# Mutating a minibinder against an archaeal Lrp/AsnC regulator

## The starting design

The target was an Lrp/AsnC family transcriptional regulator from a Candidatus Jordarchaeia archaeon, and the binder was a helical protein of 71 residues. All structures and binding outcomes here were predicted, not measured.

Target sequence: MANSLDDVDFKILDILVRDSRASFRQIALELGLGVTTVIRRVEAMEKRGVISGYSAKLNHEKLASEVGTSFFPICFFIRVRPGYEVKKVIEDISKTVYFEFICYMYHVAGDFEIAAMAKCLTRKGATSLIESISRIEGVERITPHAVLETYKEDLGPKPSIIKESLKCLGE

Starting design: GEEEIRRTSRELMEIARREARKAKDPEKRREIMKLAEELVEAVRREASLSPDVPKMAKALLRYRIGRILRR

Here is the predicted structure of the unmutated complex.
């Protein structure tokens, strides 16, 4: 059961996170590796599910401006009534008309059960999203917070930082 | 209104039927029809919130069908 990634794997991942269009030859050149080695490692990480897909990075603000609009970001927190399943509430949220404007949604512990963020096209759209969720059976309260500024927005830390941090913690 | 909800519901089901014929996999066809039924129900619940709900529901349906067909 060989489940460990080594330093080379993390360096490959850093390049792919930076530029998903990087060719195997470009990766091999940057890291001083043979192309066959890069291919083998990338395919292994895909098979194991470490690489789940490839995508373009979008500047959503620029995209919106190109079509004459802007986003209205809103964070919100949902308290689920005792006796109701949080998973069922999440499923019902996924059936709302505005669901695709929700960017992330988490089941959390604490004073509420769901934490989410949406990027709506208008204030009215954001209000409609919040109101539609408030009508879902089991939703006790929903607390919206308009986002005033966005300073950082990443899904996770860079692969090399993870590796370097683990080395430090192992000291 | 009620007339708008009925019209939108018919349009959603029409879109789904037309698009489901493109799927070779019966599971995908069933998934498309279920999606349309769920959006009809969503329109009934949400149409009073905004006059844009019918247009948004149709756009959402087409987007999600596209993803199903590409799988």
């Amino acid at each position: 059961m060989a489940n460990s990634l080594d330093d080379v794997d993390f360096k490959i991942l850093d390049i792919l996170v930076r530029d998903s269009r990087a060719s195997f030859r470009q990766i091999a050149l940057e890291l001083g590796l043979g192309v066959t080695t890069v291919i083998r490692r990338v395919e292994a990480m895909e098979k194991r599910g470490v690489i789940s897909g490839y995508s373009a990075k979008l500047n959503h603000e620029k995209l919106a401006s190109e079509v004459g609009t802007s986003f209205f970001p809103i964070c919100f927190f949902i308290r689920v009534r005792p006796g109701y399943e949080v998973k069922k509430v999440i499923e019902d949220i996924s059936k709302t008309v505005y669901f695709e404007f929700i960017c992330y949604m988490y089941h959390v512990a604490g004073d509420f059960e769901i934490a989410a963020m949406a990027k709506c096209l208008t204030r009215k759209g954001a209000t409609s999203l919040i109101e539609s969720i408030s009508r879902i059976e089991g939703v006790e309260r929903i607390t919206p917070h308009a986002v005033l500024e966005t300073y950082k927005e990443d899904l996770g830390p860079k692969p090399s930082i993870i590796k370097e941090s683990l080395k430090c913690l192992g000291e | 209104g009620e007339e708008e909800i009925r019209r939108t519901s018919r349009e959603l089901m029409e879109i789904a039927r037309r698009e489901a014929r493109k799927a070779k996999d019966p599971e995908k066809r069933r998934e498309i029809m279920k999606l349309a039924e769920e959006l009809v129900e969503a329109v009934r619940r949400e149409a009073s919130l905004s006059p844009d709900v019918p247009k948004m529901a149709k756009a959402l349906l087409r987007y999600r069908i596209g993803r199903i067909l590409r799988r």

The binder met the target through its second and third helices. Below, residues numbered 94 and higher are the target's, and lower numbers are the binder's.

On helix 2, E46 lay against T96, V97 and S132 and hydrogen-bonded to the V97 backbone. L49 rested on the target helix bearing S128, E131, S132 and R135, while S48 and the backbone of R45 hydrogen-bonded to R135. On helix 3, V53 touched Y98, M56 touched F101, L60 sat against V97 and E100, and R64 formed a salt bridge with E100.

Each trial mutated the best design so far, called the parent.

## Helices 2 and 3 and the loop between them

Trial 1 evaluated A42S/A57E, which hurt predicted binding. A42 on helix 2 had only grazed K95 and V97, and A57 on helix 3 had grazed V97. The variant could not be placed confidently on the target. Polar groups may be unwelcome beside the nonpolar V97, but neither mutation was tested alone.

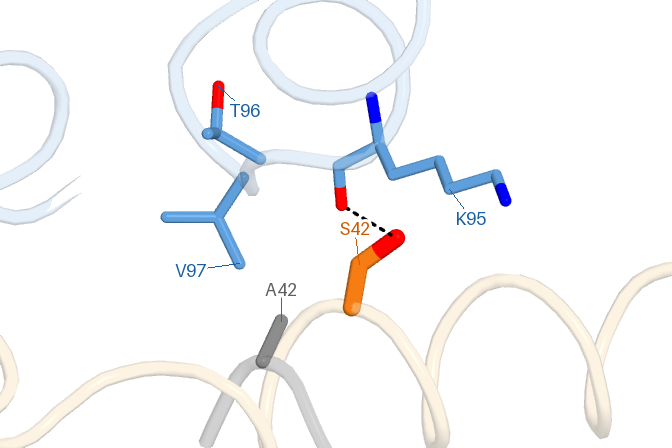
A42S near the target's K95, T96 and V97, with the old side chain gray, the new one orange and target residues blue. Throughout, dashed lines are the polar contacts of just the one model drawn; the text goes by what most predictions agree on, which may be fewer bonds.

In trial 2, the S50R variant was predicted to bind worse than the parent. The loop residue S50 had made only glancing contact with Y98, K124 and S128, and arginine left the binding mode uncertain. A long, positive side chain might crowd this spot or repel K124.

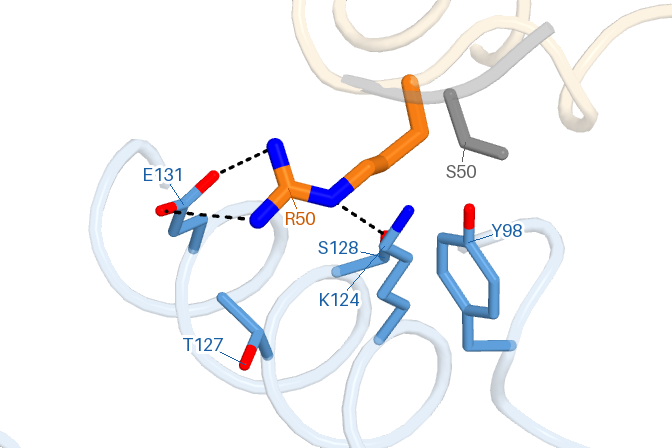
S50R with the target's Y98, K124 and S128.

Trial 3, L60F/R64L, conferred diminished predicted binding. On helix 3, an aromatic ring replaced the leucine against V97 and E100, and a leucine replaced the arginine paired with E100. No reliable pose emerged. Either the added bulk or the loss of the charge pair could have been responsible.

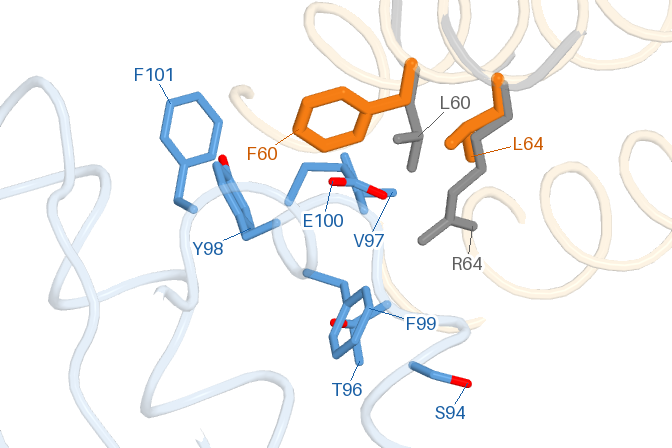
L60F/R64L laid onto the earlier design's pose, near the target's V97 and E100.

In trial 4, computed binding strength for E46L seemed lower than the parent's. Leucine could offer nonpolar surface to T96 and V97, but could not reproduce the glutamate's hydrogen bond to the V97 backbone. The complex was not confidently modelled, suggesting that packing alone was insufficient here.

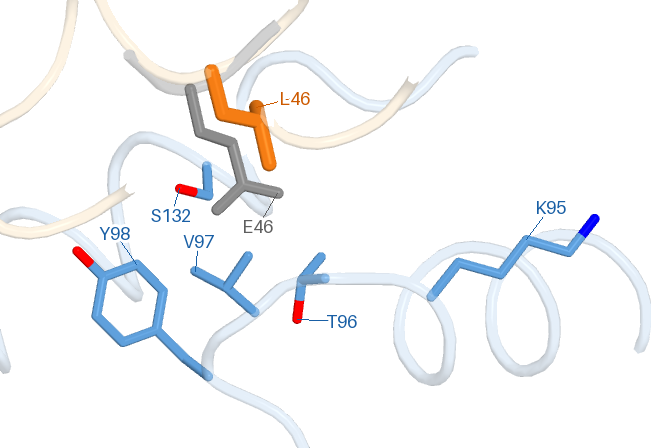
E46L with the target's T96, V97 and S132.

## Helix 3 at the target's Y98 and F101

Trial 5 evaluated M56L, which helped predicted binding. Methionine had touched F101, whereas leucine packed against both Y98 and F101. A branched, less flexible side chain plausibly fitted these aromatic rings more snugly. Elsewhere, V53 shifted from Y98 to V97, E46 gained a hydrogen bond to S132, and L49 stopped packing against S128. This variant became the parent.

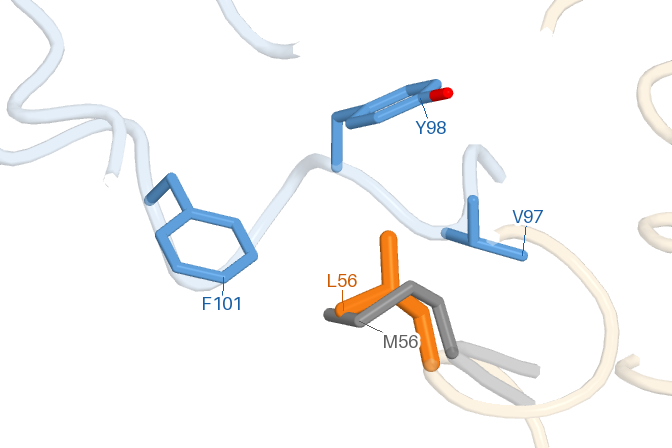
M56L with the target's V97, Y98 and F101.

## The end of helix 2 and the adjoining loop

In trial 6, the E46N variant was expected to bind worse than the parent. E46 had packed against T96 and V97 while hydrogen-bonding to S132 and the V97 backbone. Asparagine can also form hydrogen bonds, yet it gave no dependable pose, perhaps because it is both shorter and uncharged.

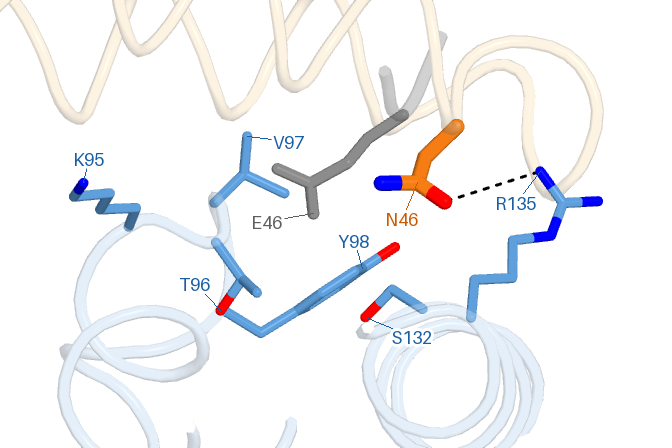
E46N with the target's T96, V97 and S132.

Trial 7, R45F, conferred weaker modelled binding. In this parent, R45 hydrogen-bonded to the backbone of K95. A phenylalanine side chain cannot donate such a bond, which may be why the variant's placement was uncertain.

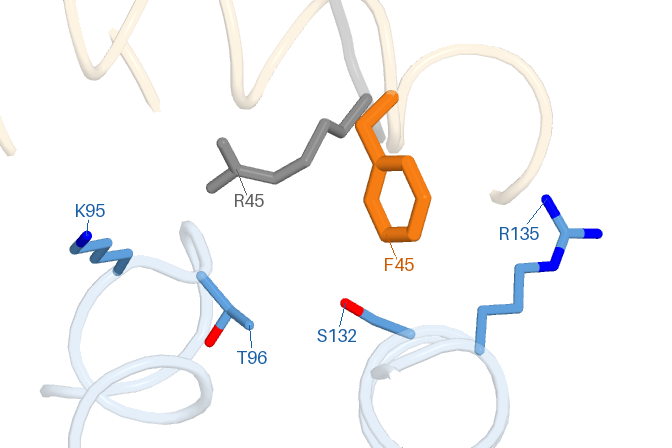
R45F with the target's K95, T96 and R135.

In trial 8, predicted binding for L49S fell below the parent's. L49 had packed against E131, S132 and R135, with its backbone hydrogen-bonded to S128. The serine variant found no convincing pose, probably because so small a side chain could not cover that helical surface.

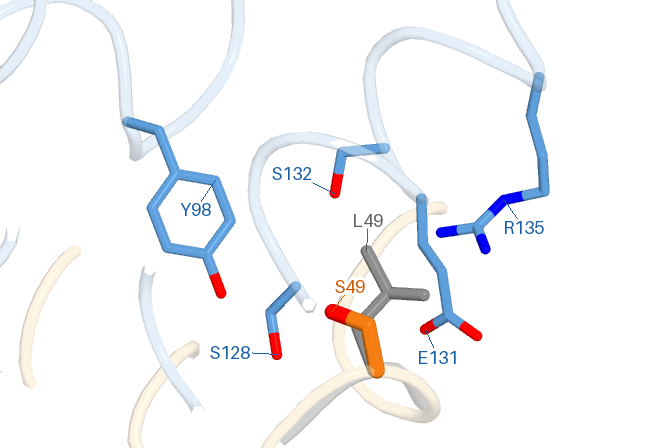
L49S with the target's S128, E131, S132 and R135.

Trial 9 evaluated S50T, which hurt computed binding. Serine had only brushed Y98 and S128, and those sparse contacts did not explain why an added methyl group left the pose unresolved. Since arginine had also fared worse, the loop may need a small residue to hold its shape.

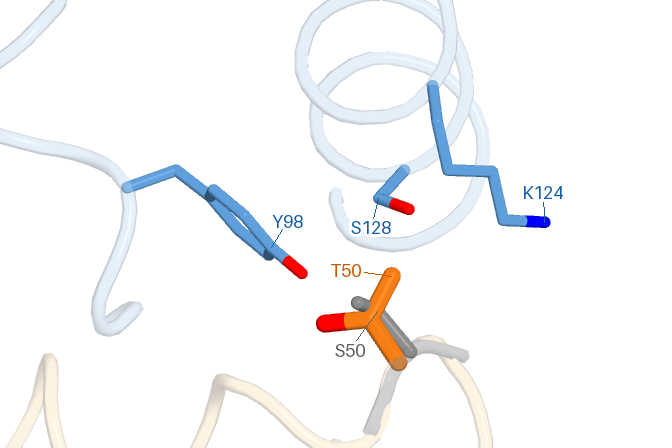
S50T with the target's Y98, K124 and S128.

In trial 10, the L49Q variant was predicted to bind less well than the parent. Glutamine was long enough to span leucine's place against E131, S132 and R135, but it too gave no trustworthy pose. Together with L49S, this suggested a need for nonpolar bulk, which can lie along the aliphatic stems of charged target residues.

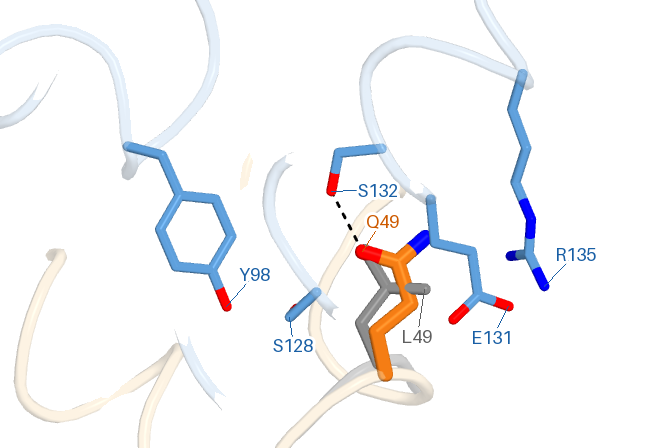
L49Q with the target's E131, S132 and R135.

Trial 11, E46S, conferred greatly diminished predicted binding. Serine had neither the charge nor the reach of the glutamate that had linked the V97 backbone and S132, and the binder could not be positioned with confidence. Every neutral replacement tried here had now done worse.

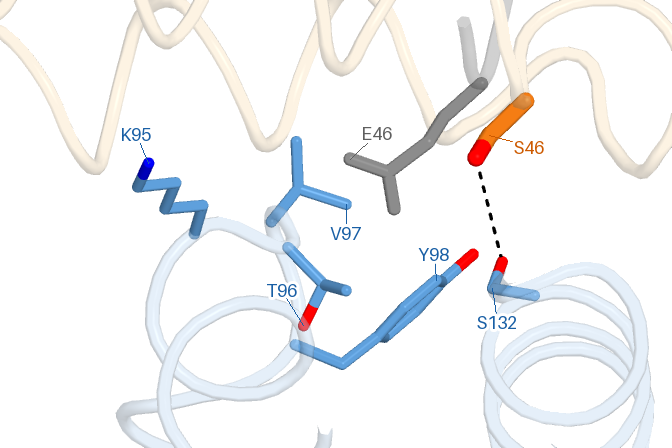
E46S with the target's T96, V97 and S132.

In trial 12, modelled binding strength for S48D seemed higher than the parent's. The serine's hydrogen bond to R135 became a salt bridge, so charge complementarity was the likely source of the gain. S48D was carried forward alongside M56L.

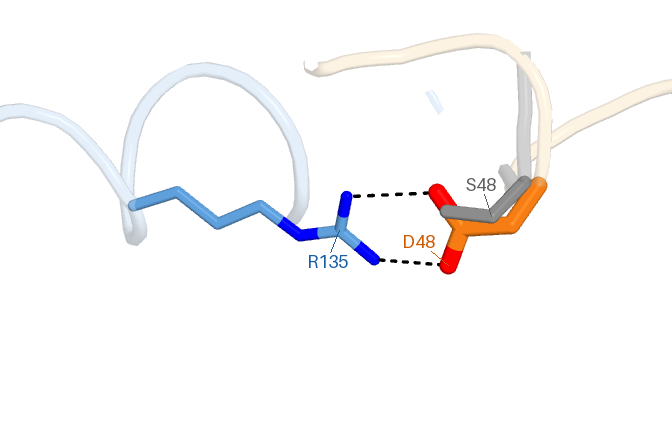
S48D with the target's R135.

Trial 13 evaluated D48E, which hurt predicted binding. Glutamate kept the salt bridge and also packed against R135, so the contacts did not account for the decline. Its longer, more flexible side chain may have cost more to hold in place. Aspartate stayed.

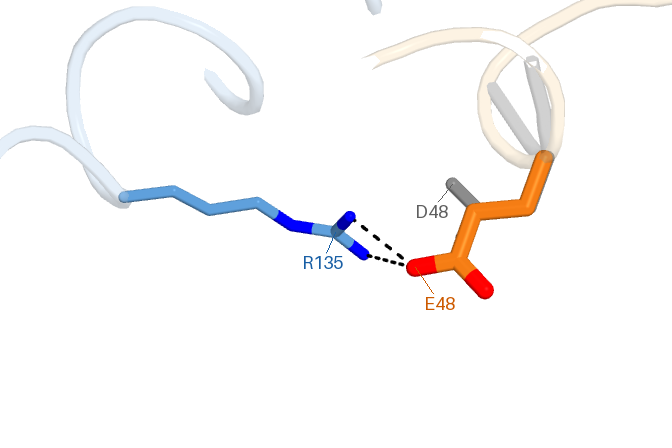
D48E with the target's R135.

In trial 14, the E46D variant was predicted to bind about as well as the parent. Aspartate gave up the T96 contact and the hydrogen bond to the V97 backbone, but kept its packing and hydrogen bond with S132 and gained a salt bridge to R135. These changes apparently balanced. The contrast with the similarly sized asparagine pointed to negative charge as the main requirement. The parent kept E46.

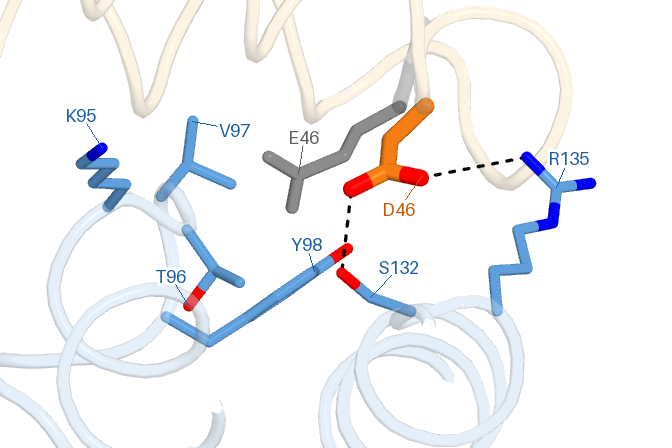
E46D with the target's T96, V97, S132 and R135.

## Helix 3 at the target's E100

Trial 15, L60R, conferred improved predicted binding. Leucine had rested on V97 and E100. Arginine hydrogen-bonded to the backbones of S94 and T96, packed against F99 and E100, and formed a salt bridge with E100, while R64 lost its own. Backbone carbonyls and a nearby carboxylate suit a guanidinium group, which probably outweighed that loss. This variant became the parent.

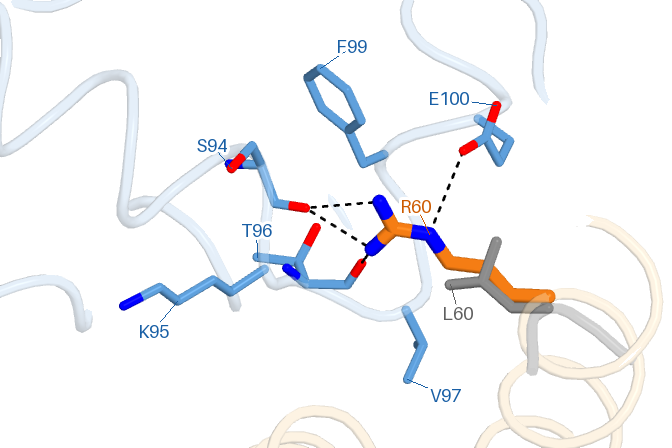
L60R with the target's S94, T96, F99 and E100.

In trial 16, computed binding strength for E46D/R60A seemed higher than the parent's. D46 again traded the contacts with T96 and V97 for a salt bridge to R135 while holding S132. A60 scarcely reached E100, but R64 now packed against E100 and hydrogen-bonded to the T96 backbone. E38 gained contact with K95, and the L49 backbone lost its hydrogen bond to S128.

Alanine may have made room for R64 to assume part of R60's role. However, R60A was never tested alone, and E46D had made little difference on an earlier parent, so the gain belonged to the pair. Both were kept.

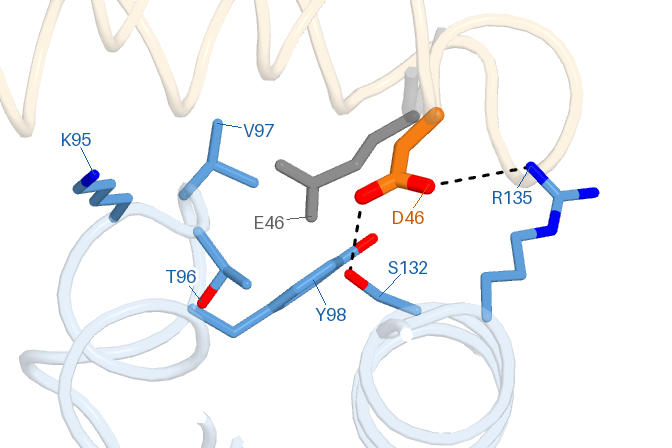
E46D with the target's T96, V97, S132 and R135.

## What the target wants from a binder

The trial 16 variant was the best overall, with a confidently modelled interface and far better predicted binding than the start. Its net mutations were E46D/S48D/M56L/L60A.

Final design: GEEEIRRTSRELMEIARREARKAKDPEKRREIMKLAEELVEAVRRDADLSPDVPKLAKAALRYRIGRILRR

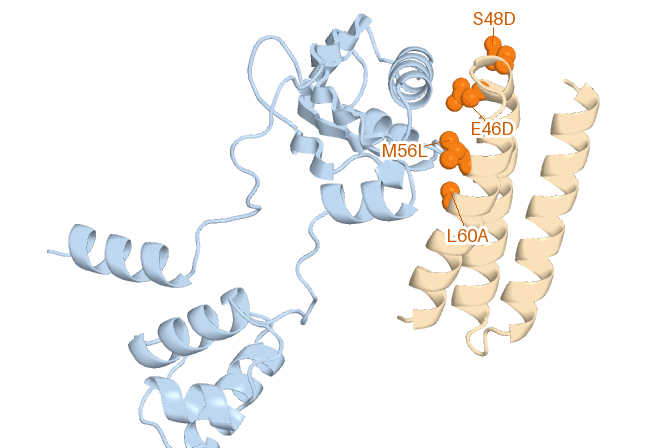
The final complex, with the target pale blue, the binder pale orange and side chains that differ from the start shown as orange spheres.

The predictions favored acidic binder residues facing the target's S132 and R135: aspartate or glutamate at position 46, and aspartate in preference to serine or glutamate at 48. They favored nonpolar packing from L49 on E131, S132 and R135, and from L56 on V97, Y98 and F101. V53 also packed on V97 in the final model, though it was never varied.

Each successive parent placed an arginine by the target's E100, and the later ones also used it to reach the T96 backbone. Position 60 could supply it, but the best design used R64, with alanine at 60 and Y63 also resting on E100.

The predictions disfavored neutral residues at 46, polar residues at 49, larger residues in place of S50, and phenylalanine in place of R45. A42S/A57E and L60F/R64L were unfavorable as pairs, with their individual effects unknown.